Side-chain substitutions in a minibinder against a DUF4890 protein

The target is a DUF4890 domain-containing protein from Bacteroides sp. OF04-15BH.

Target sequence: MAALVMMSWQSMQAQNKTRERKPLTTEQKVERSVGRMTKELSLNEDQIQKITALYQEYFKSVEGLARGDEKMKEARQKLNEGIKAVLTEEQQILWKQQKTRQRPQKPQGGE

Starting binder sequence: NNNHHHLGSLRGRLLRILRILARRIIRTQRQIEFYEEAELFADGEEGDEIEEWIIELIRRLRRYQRRFRRTERQLAAA

Co-folded model of the target and the binder:
Amino acid sequence: MAALVMMSWQSMQAQNKTRERKPLTTEQKVERSVGRMTKELSLNEDQIQKITALYQEYFKSVEGLARGDEKMKEARQKLNEGIKAVLTEEQQILWKQQKTRQRPQKPQGGE
Amino acid sequence: NNNHHHLGSLRGRLLRILRILARRIIRTQRQIEFYEEAELFADGEEGDEIEEWIIELIRRLRRYQRRFRRTERQLAAA
């Protein structure tokens, strides 16, 4: 009985470590964001490089800010304007349409 | 042996609760990541709404993590 309890406890400890996953690194966040945009807008390699730098700058500028800080809004605006400057007119139109169609809804669940 | 059976049932319930909380923790972390990405594409007012949603999701995540730790302590004592 003790061995079974210890084995179950060790399994729960492994799940505990999994459930406390470390946050994504800045590099991982950049890769995820650029990867999504590349797929959705068919970015070329030059655009990927430039937009990667814009996301890197964004995450650096918001590092350490509390959630809700107004500087986060300013950083989002700067990021979006920089991306627009990199995109073609056709990509900008597609990007705007995708934002409208993919607008997220308020999260459900939880009490 | 009713006491023995009852004690085993308690540990079984506690293990089940831990699994549920672990899944909820992971799901909530993925929701936060999703809304953080969505915030990058939002305009000012939409971005403010998403920011509030992320704050609430973080509070929810912390509640699940506290419940998980409390349940771990109960299992260790059981």

All structures and binding effects described here are computed predictions, not measurements.

Step 1. Binder E39, in helix 1, forms salt bridges with target R67 and R76. What does reversing its charge with E39R do?

Prediction: Predicted binding is improved, and this variant becomes the current lead. R39 lies against target R76, like charge beside like charge, so its own contacts do not explain the gain. The benefit may come from an accompanying shift in pose, which brings binder E33 to target R21 and binder F41 to target L79.

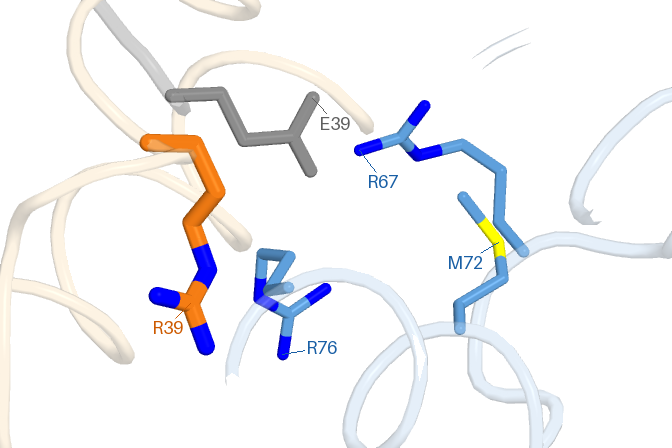
E39R beside target R67, M72 and R76, with the old side chain gray, the new one orange and target residues blue. In every panel, a dashed line is a polar contact in that particular model; only those that persist from model to model count as bonds in the text.

Step 2. Binder F41, in helix 1, nestles among target Y55, L79, N80, I83, W95 and K99, while binder I58, in helix 2, grazes target R67. How does F41L + I58K fare?

Prediction: The pair is predicted to be strongly deleterious, and the binder cannot be placed reliably. Leucine may underfill the largely hydrophobic site, or lysine may repel target R67, but the two effects cannot be separated.

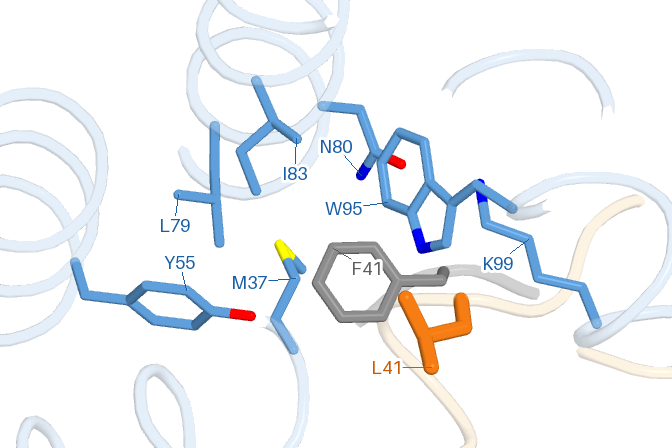
F41L, overlaid on the earlier pose, among target Y55, L79, I83 and W95.

Step 3. With binder F41 still in that site between target Y55 and W95, what does the larger ring of F41W bring?

Prediction: The variant is expected to be a weaker binder. W41 touches target M37, W95 and K99 but not Y55, L79, N80 or I83, and its bulkier shape may fit less well.

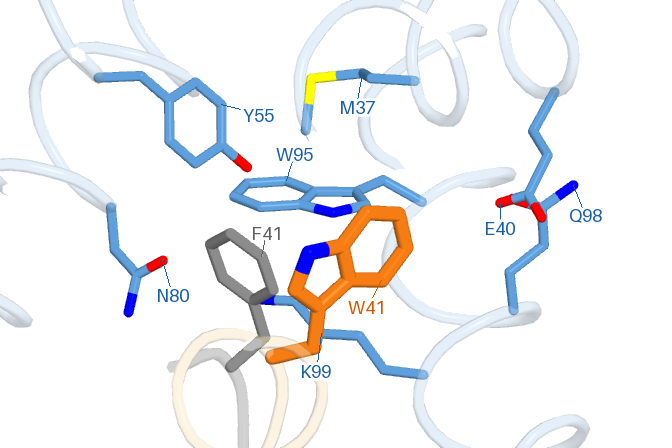
F41W with target M37, Y55, W95 and K99.

Step 4. In binder helix 1, A22 has no lasting target contact and F34 rests on target P104. What follows from A22N + F34S?

Prediction: This is a better predicted binder, and both substitutions are carried forward. N22 only brushes target N16, and S34 has no stable partner. These contacts do not account for the gain, and neither substitution can be credited alone.

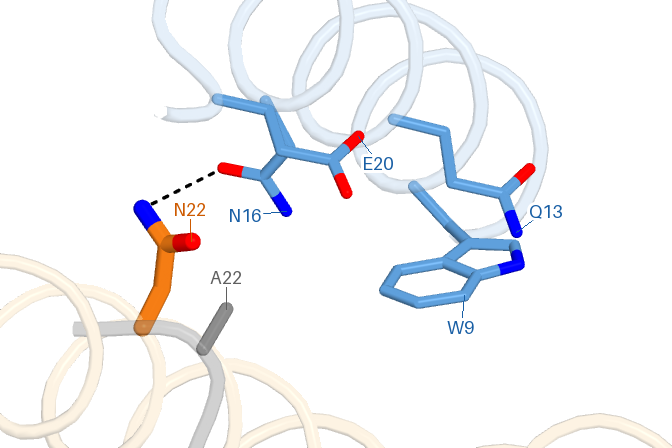
A22N near target W9, Q13, N16 and E20.

Step 5. Binder E37, in helix 1, forms salt bridges with target R32 and R36, and binder R39 lies against target R76. What happens with E37G + R39E?

Prediction: Predicted binding is greatly reduced, so the current lead stays. E39 regains its bridges to target R67 and R76, while G37 hardly reaches target R36. Both could contribute, since one reverses step 1 and the other removes two salt bridges and puts flexible glycine in a helix.

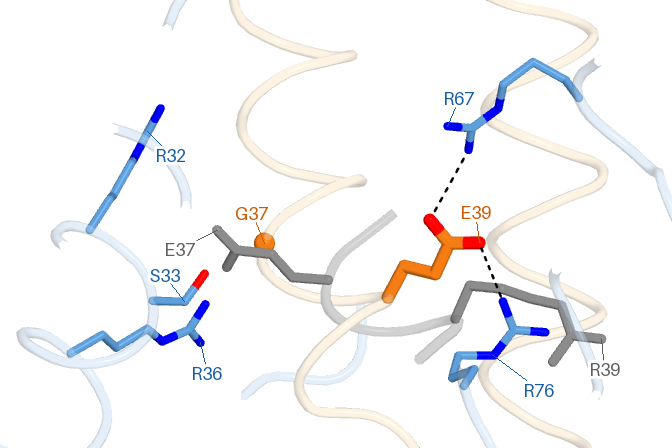
E37G + R39E with target R32, R36, R67 and R76.

Step 6. Binder E33, in helix 1, pairs with target R21 and R32 and touches target L24. Binder E72, in helix 2, has no regular partner. What does shortening both with E33D + E72D do?

Prediction: The pair is predicted to be about neutral and is not kept. D33 makes only glancing contact with target R32, as D72 does with target W9 and Q13. The two lost salt bridges seem dispensable here, unless E72D offsets their loss.

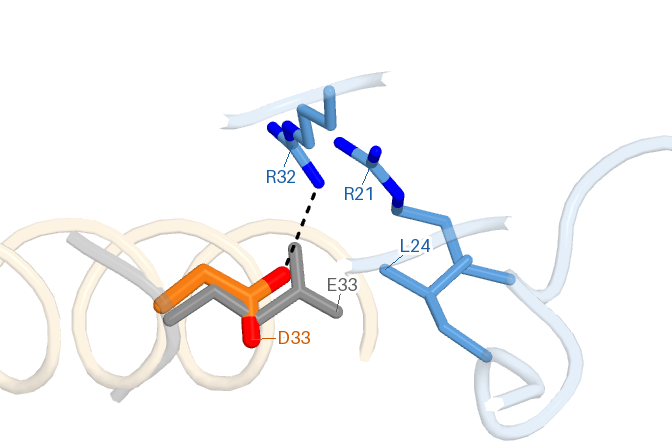
E33D near target R21, L24 and R32.

Step 7. The binder's own R19, in helix 1, makes no consistent target contact, while its E37 still bridges target R32 and R36. How does R19H + E37W compare with the current lead?

Prediction: The pair is expected to enhance affinity and joins the current lead. H19 has no lasting partner either, but W37 packs against target S33, R36 and M37 and hydrogen-bonds to target Q102. A broad ring covering this target helix is the likelier cause, though the substitutions are not tested separately. Elsewhere, binder R69 gains a salt bridge to target E20, and binder E33 loses its bridge to target R21.

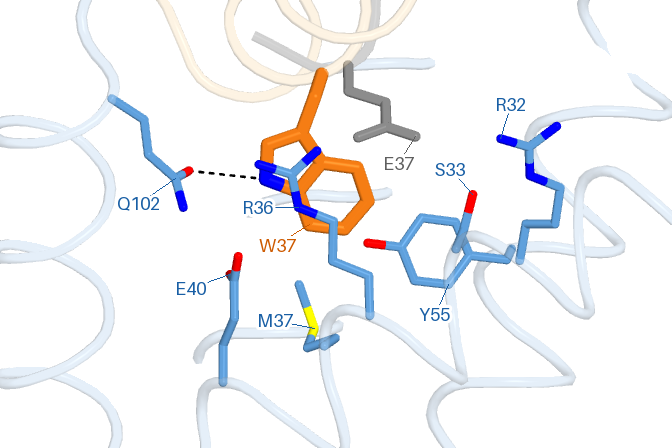
E37W with target R32, S33, R36, M37 and Q102.

Step 8. Binder I58 only just reaches target R67. What is the effect of the longer, unbranched side chain of I58M?

Prediction: Predicted binding is essentially unchanged, and I58 stays. M58 does settle against target R67, but binder R63 loses a hydrogen bond to the backbone of target E111, so the changes may cancel.

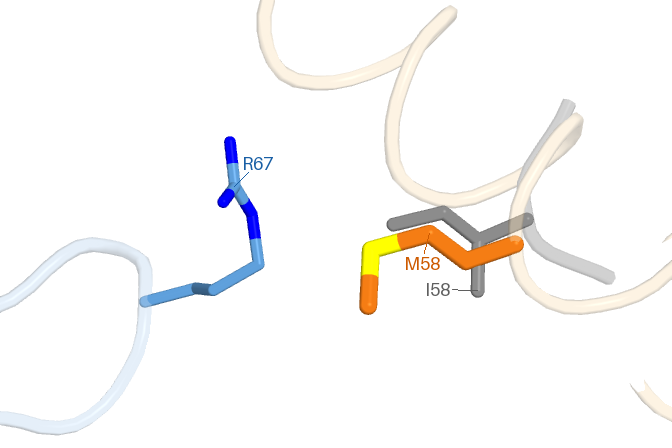
I58M beside target R67.

Step 9. Binder F68, in helix 2, leans on target N16 and R19. What does the polar substitution F68Q do?

Prediction: It is predicted to be roughly neutral and is left out. Q68 holds no steady contact with the target, suggesting that the ring's packing here contributes little.

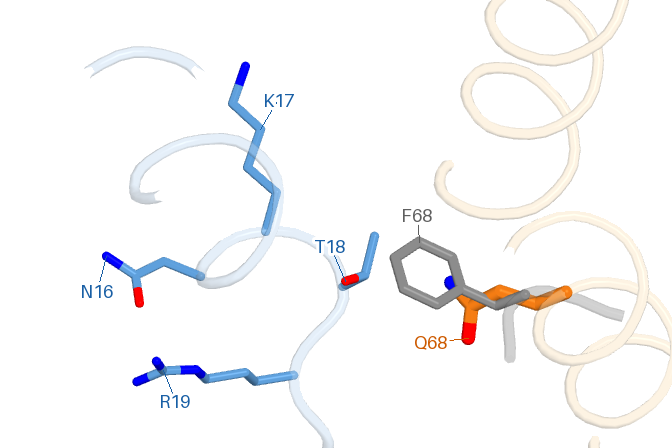
F68Q near target N16, K17, T18 and R19.

Step 10. Binder I58 still skims target R67. How does moving its branch point with I58L affect the design?

Prediction: Expected affinity is about the same, and the current lead stands. L58 touches target R67 just as lightly. Together with step 8, this suggests little preference among similar hydrophobic side chains here.

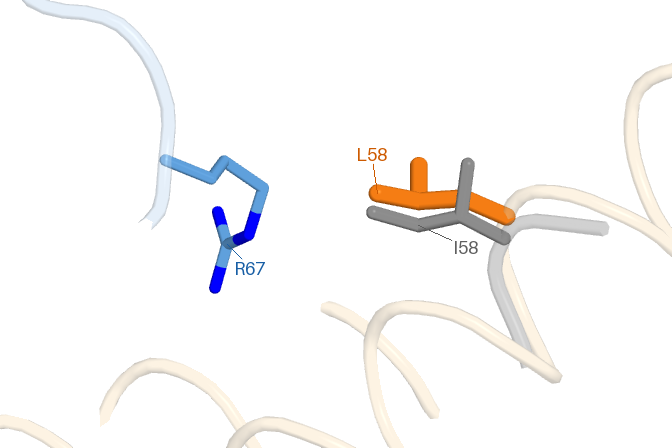
I58L beside target R67.

Step 11. Binder Y35, in helix 1, sits against target P104 and P107 and hydrogen-bonds to the backbone of target Q105. What comes of Y35W?

Prediction: The variant is a far poorer predicted binder and is dropped. No dependable model of the complex emerges. Aromatic rings generally pack well on prolines, but tryptophan is larger and lacks tyrosine's hydroxyl, so it may be unable to supply the packing and the hydrogen bond together.

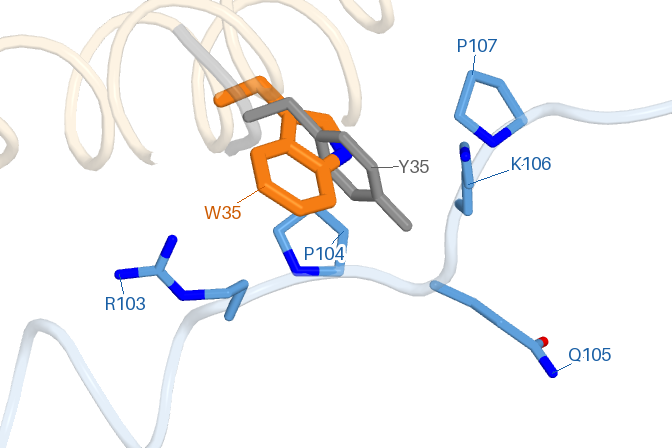
Y35W with target P104, Q105 and P107.

Step 12. In the current lead, binder E33 forms a salt bridge only with target R32. What does E33D do on its own?

Prediction: It is predicted to be beneficial and is carried forward. D33 pairs with target R21 instead, binder I54 meets target R67, and binder Q65 hydrogen-bonds to the backbone of target R19. The shorter acid may suit the interface formed in step 7. Its neutral showing in step 6 could reflect either the earlier background or the accompanying E72D.

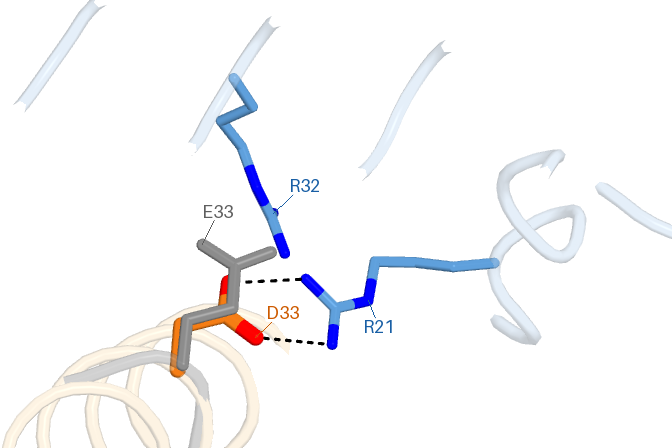
E33D with target R21 and R32.

Step 13. Binder F41 now contacts target M37, W95 and K99. How does a flexible chain do in place of the ring, as in F41M?

Prediction: The substitution is expected to reduce affinity, so F41 remains. M41 keeps those partners, adds target Y55 and hydrogen-bonds through its backbone to target K99. The added contacts leave the loss unexplained, though a rigid ring may fill the site better and give up less freedom on binding.

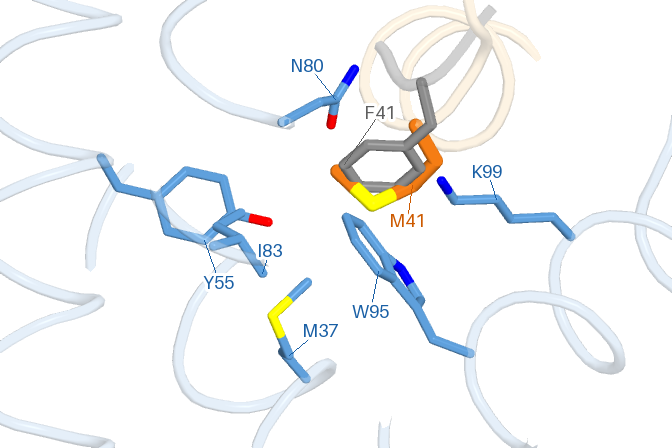
F41M among target M37, Y55, W95 and K99.

Step 14. Binder Q29, in helix 1, hydrogen-bonds to the backbone of target R19 and lies along target R21. What changes with Q29Y?

Prediction: Predicted binding is largely unchanged, and Q29 is retained. Y29 also lies along target R21 and bonds to that residue's backbone instead, apparently an even trade.

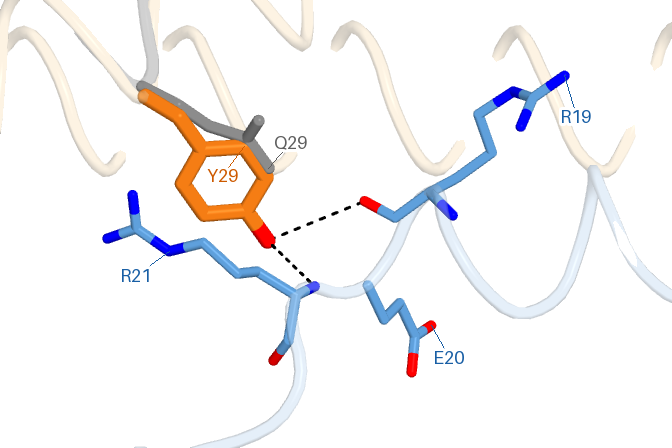
Q29Y beside target R19, E20 and R21.

Step 15. Binder E51, in helix 2, forms a salt bridge with target R67. What happens when E51D keeps the charge on a shorter side chain?

Prediction: The variant is expected to be a much weaker binder and is set aside. Its placement on the target is too uncertain to read contacts from. One possibility is that aspartate, a methylene shorter, cannot reach target R67 with suitable geometry.

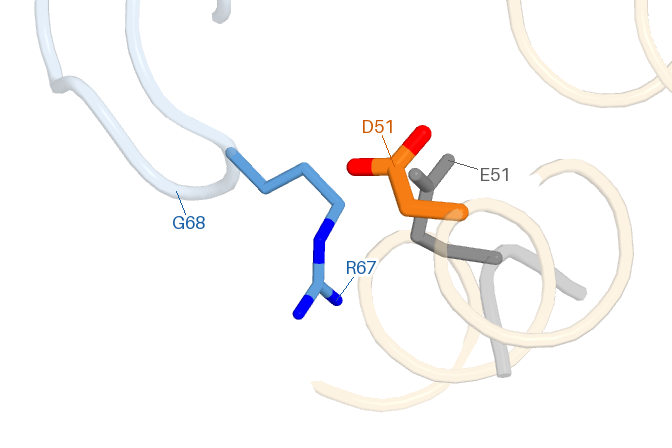
E51D near target R67 and G68.

Step 16. Binder W37 covers target S33, R36 and M37 and hydrogen-bonds to target Q102. How does W37Q fare?

Prediction: Predicted binding is sharply reduced, and W37 stays. Q37 offers just a hydrogen bond to target S33, while binder F41 shifts its contacts and binder D33 loses target R21. This single substitution supports the idea that tryptophan's broad packing surface matters.

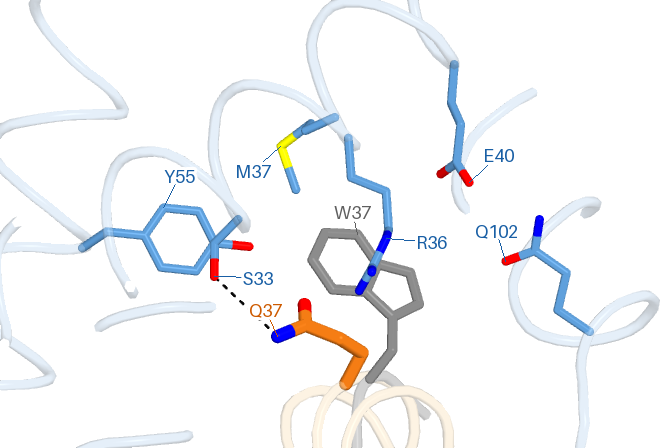
W37Q with target S33, R36, M37 and Q102.

Step 17. Binder F41 rests against target M37, W95 and K99, and binder I58 is at the fringe of target R67. What results from F41M + I58E?

Prediction: The pair is predicted to be highly deleterious and is not adopted. M41 contacts target W95 and K99 but not M37, and E58 forms a salt bridge with target R67. The loss exceeds that of F41M alone, so I58E appears to add a cost in this combination despite its new bridge, perhaps by crowding the binder's other acids around that arginine.

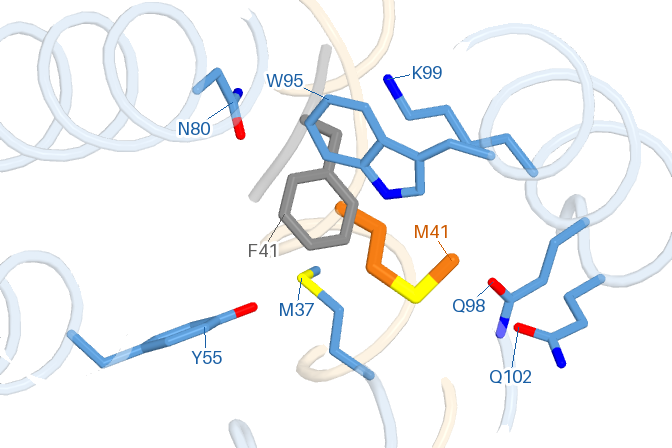
F41M with target M37, W95, K99 and Q102.

Step 18. Binder E36, in helix 1, also forms a salt bridge with target R67. What does trimming it with E36A do?

Prediction: The result is a poorer predicted binder, and E36 is kept. A36 has no persistent target contact. Since alanine suits helices well, the missing salt bridge is the likely cause.

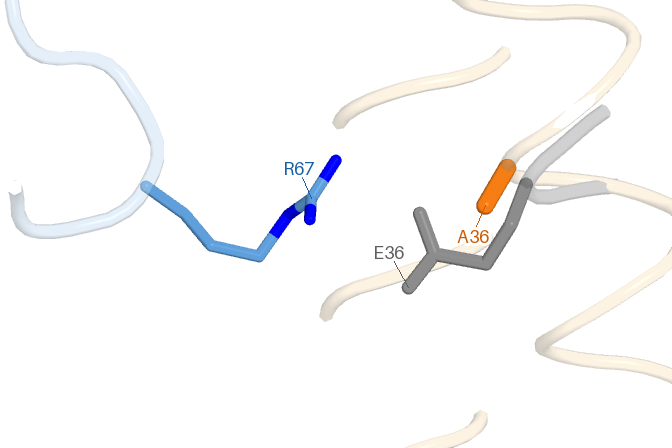
E36A beside target R67.

The best design overall is the lead from step 12, carrying R19H + A22N + E33D + F34S + E37W + E39R. It is expected to be a much stronger binder than the starting design, and its interface is modelled with confidence.

Final binder sequence: NNNHHHLGSLRGRLLRILHILNRRIIRTQRQIDSYEWARLFADGEEGDEIEEWIIELIRRLRRYQRRFRRTERQLAAA

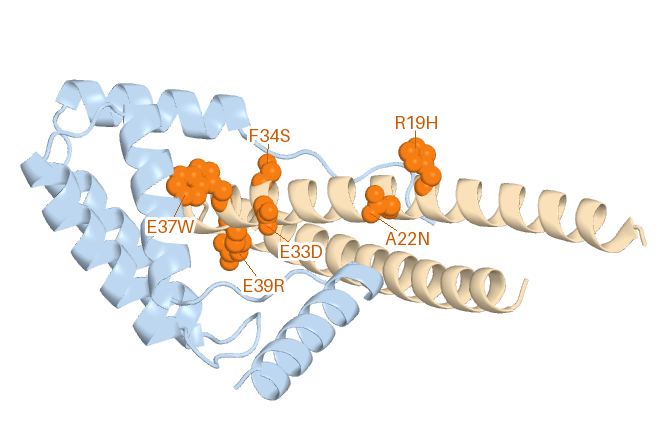
The final complex, with the target pale blue, the binder pale orange and side chains that differ from the start as orange spheres.

Against this target, the predictions favor three particular aromatic residues on binder helix 1. Tyrosine at 35 meets the target's P104 to P107 loop, tryptophan at 37 covers target S33, R36 and M37, and phenylalanine at 41 fits against target M37, W95 and K99. They also favor glutamates at binder 36 and 51, both paired with target R67, and, in the final background, aspartate at binder 33 facing target R21. Arginine is preferred to glutamate at binder 39 despite nearby target R76, so charge matching alone is an unreliable guide.

Binder positions 29 and 68 tolerate the substitutions tried, and 58 accepts isoleucine, leucine or methionine. The predictions argue against replacing the three aromatic residues, shortening binder E51 or removing the acid of binder E36. Charge at binder 58 also looks unfavorable, although it appears only alongside substitutions at 41.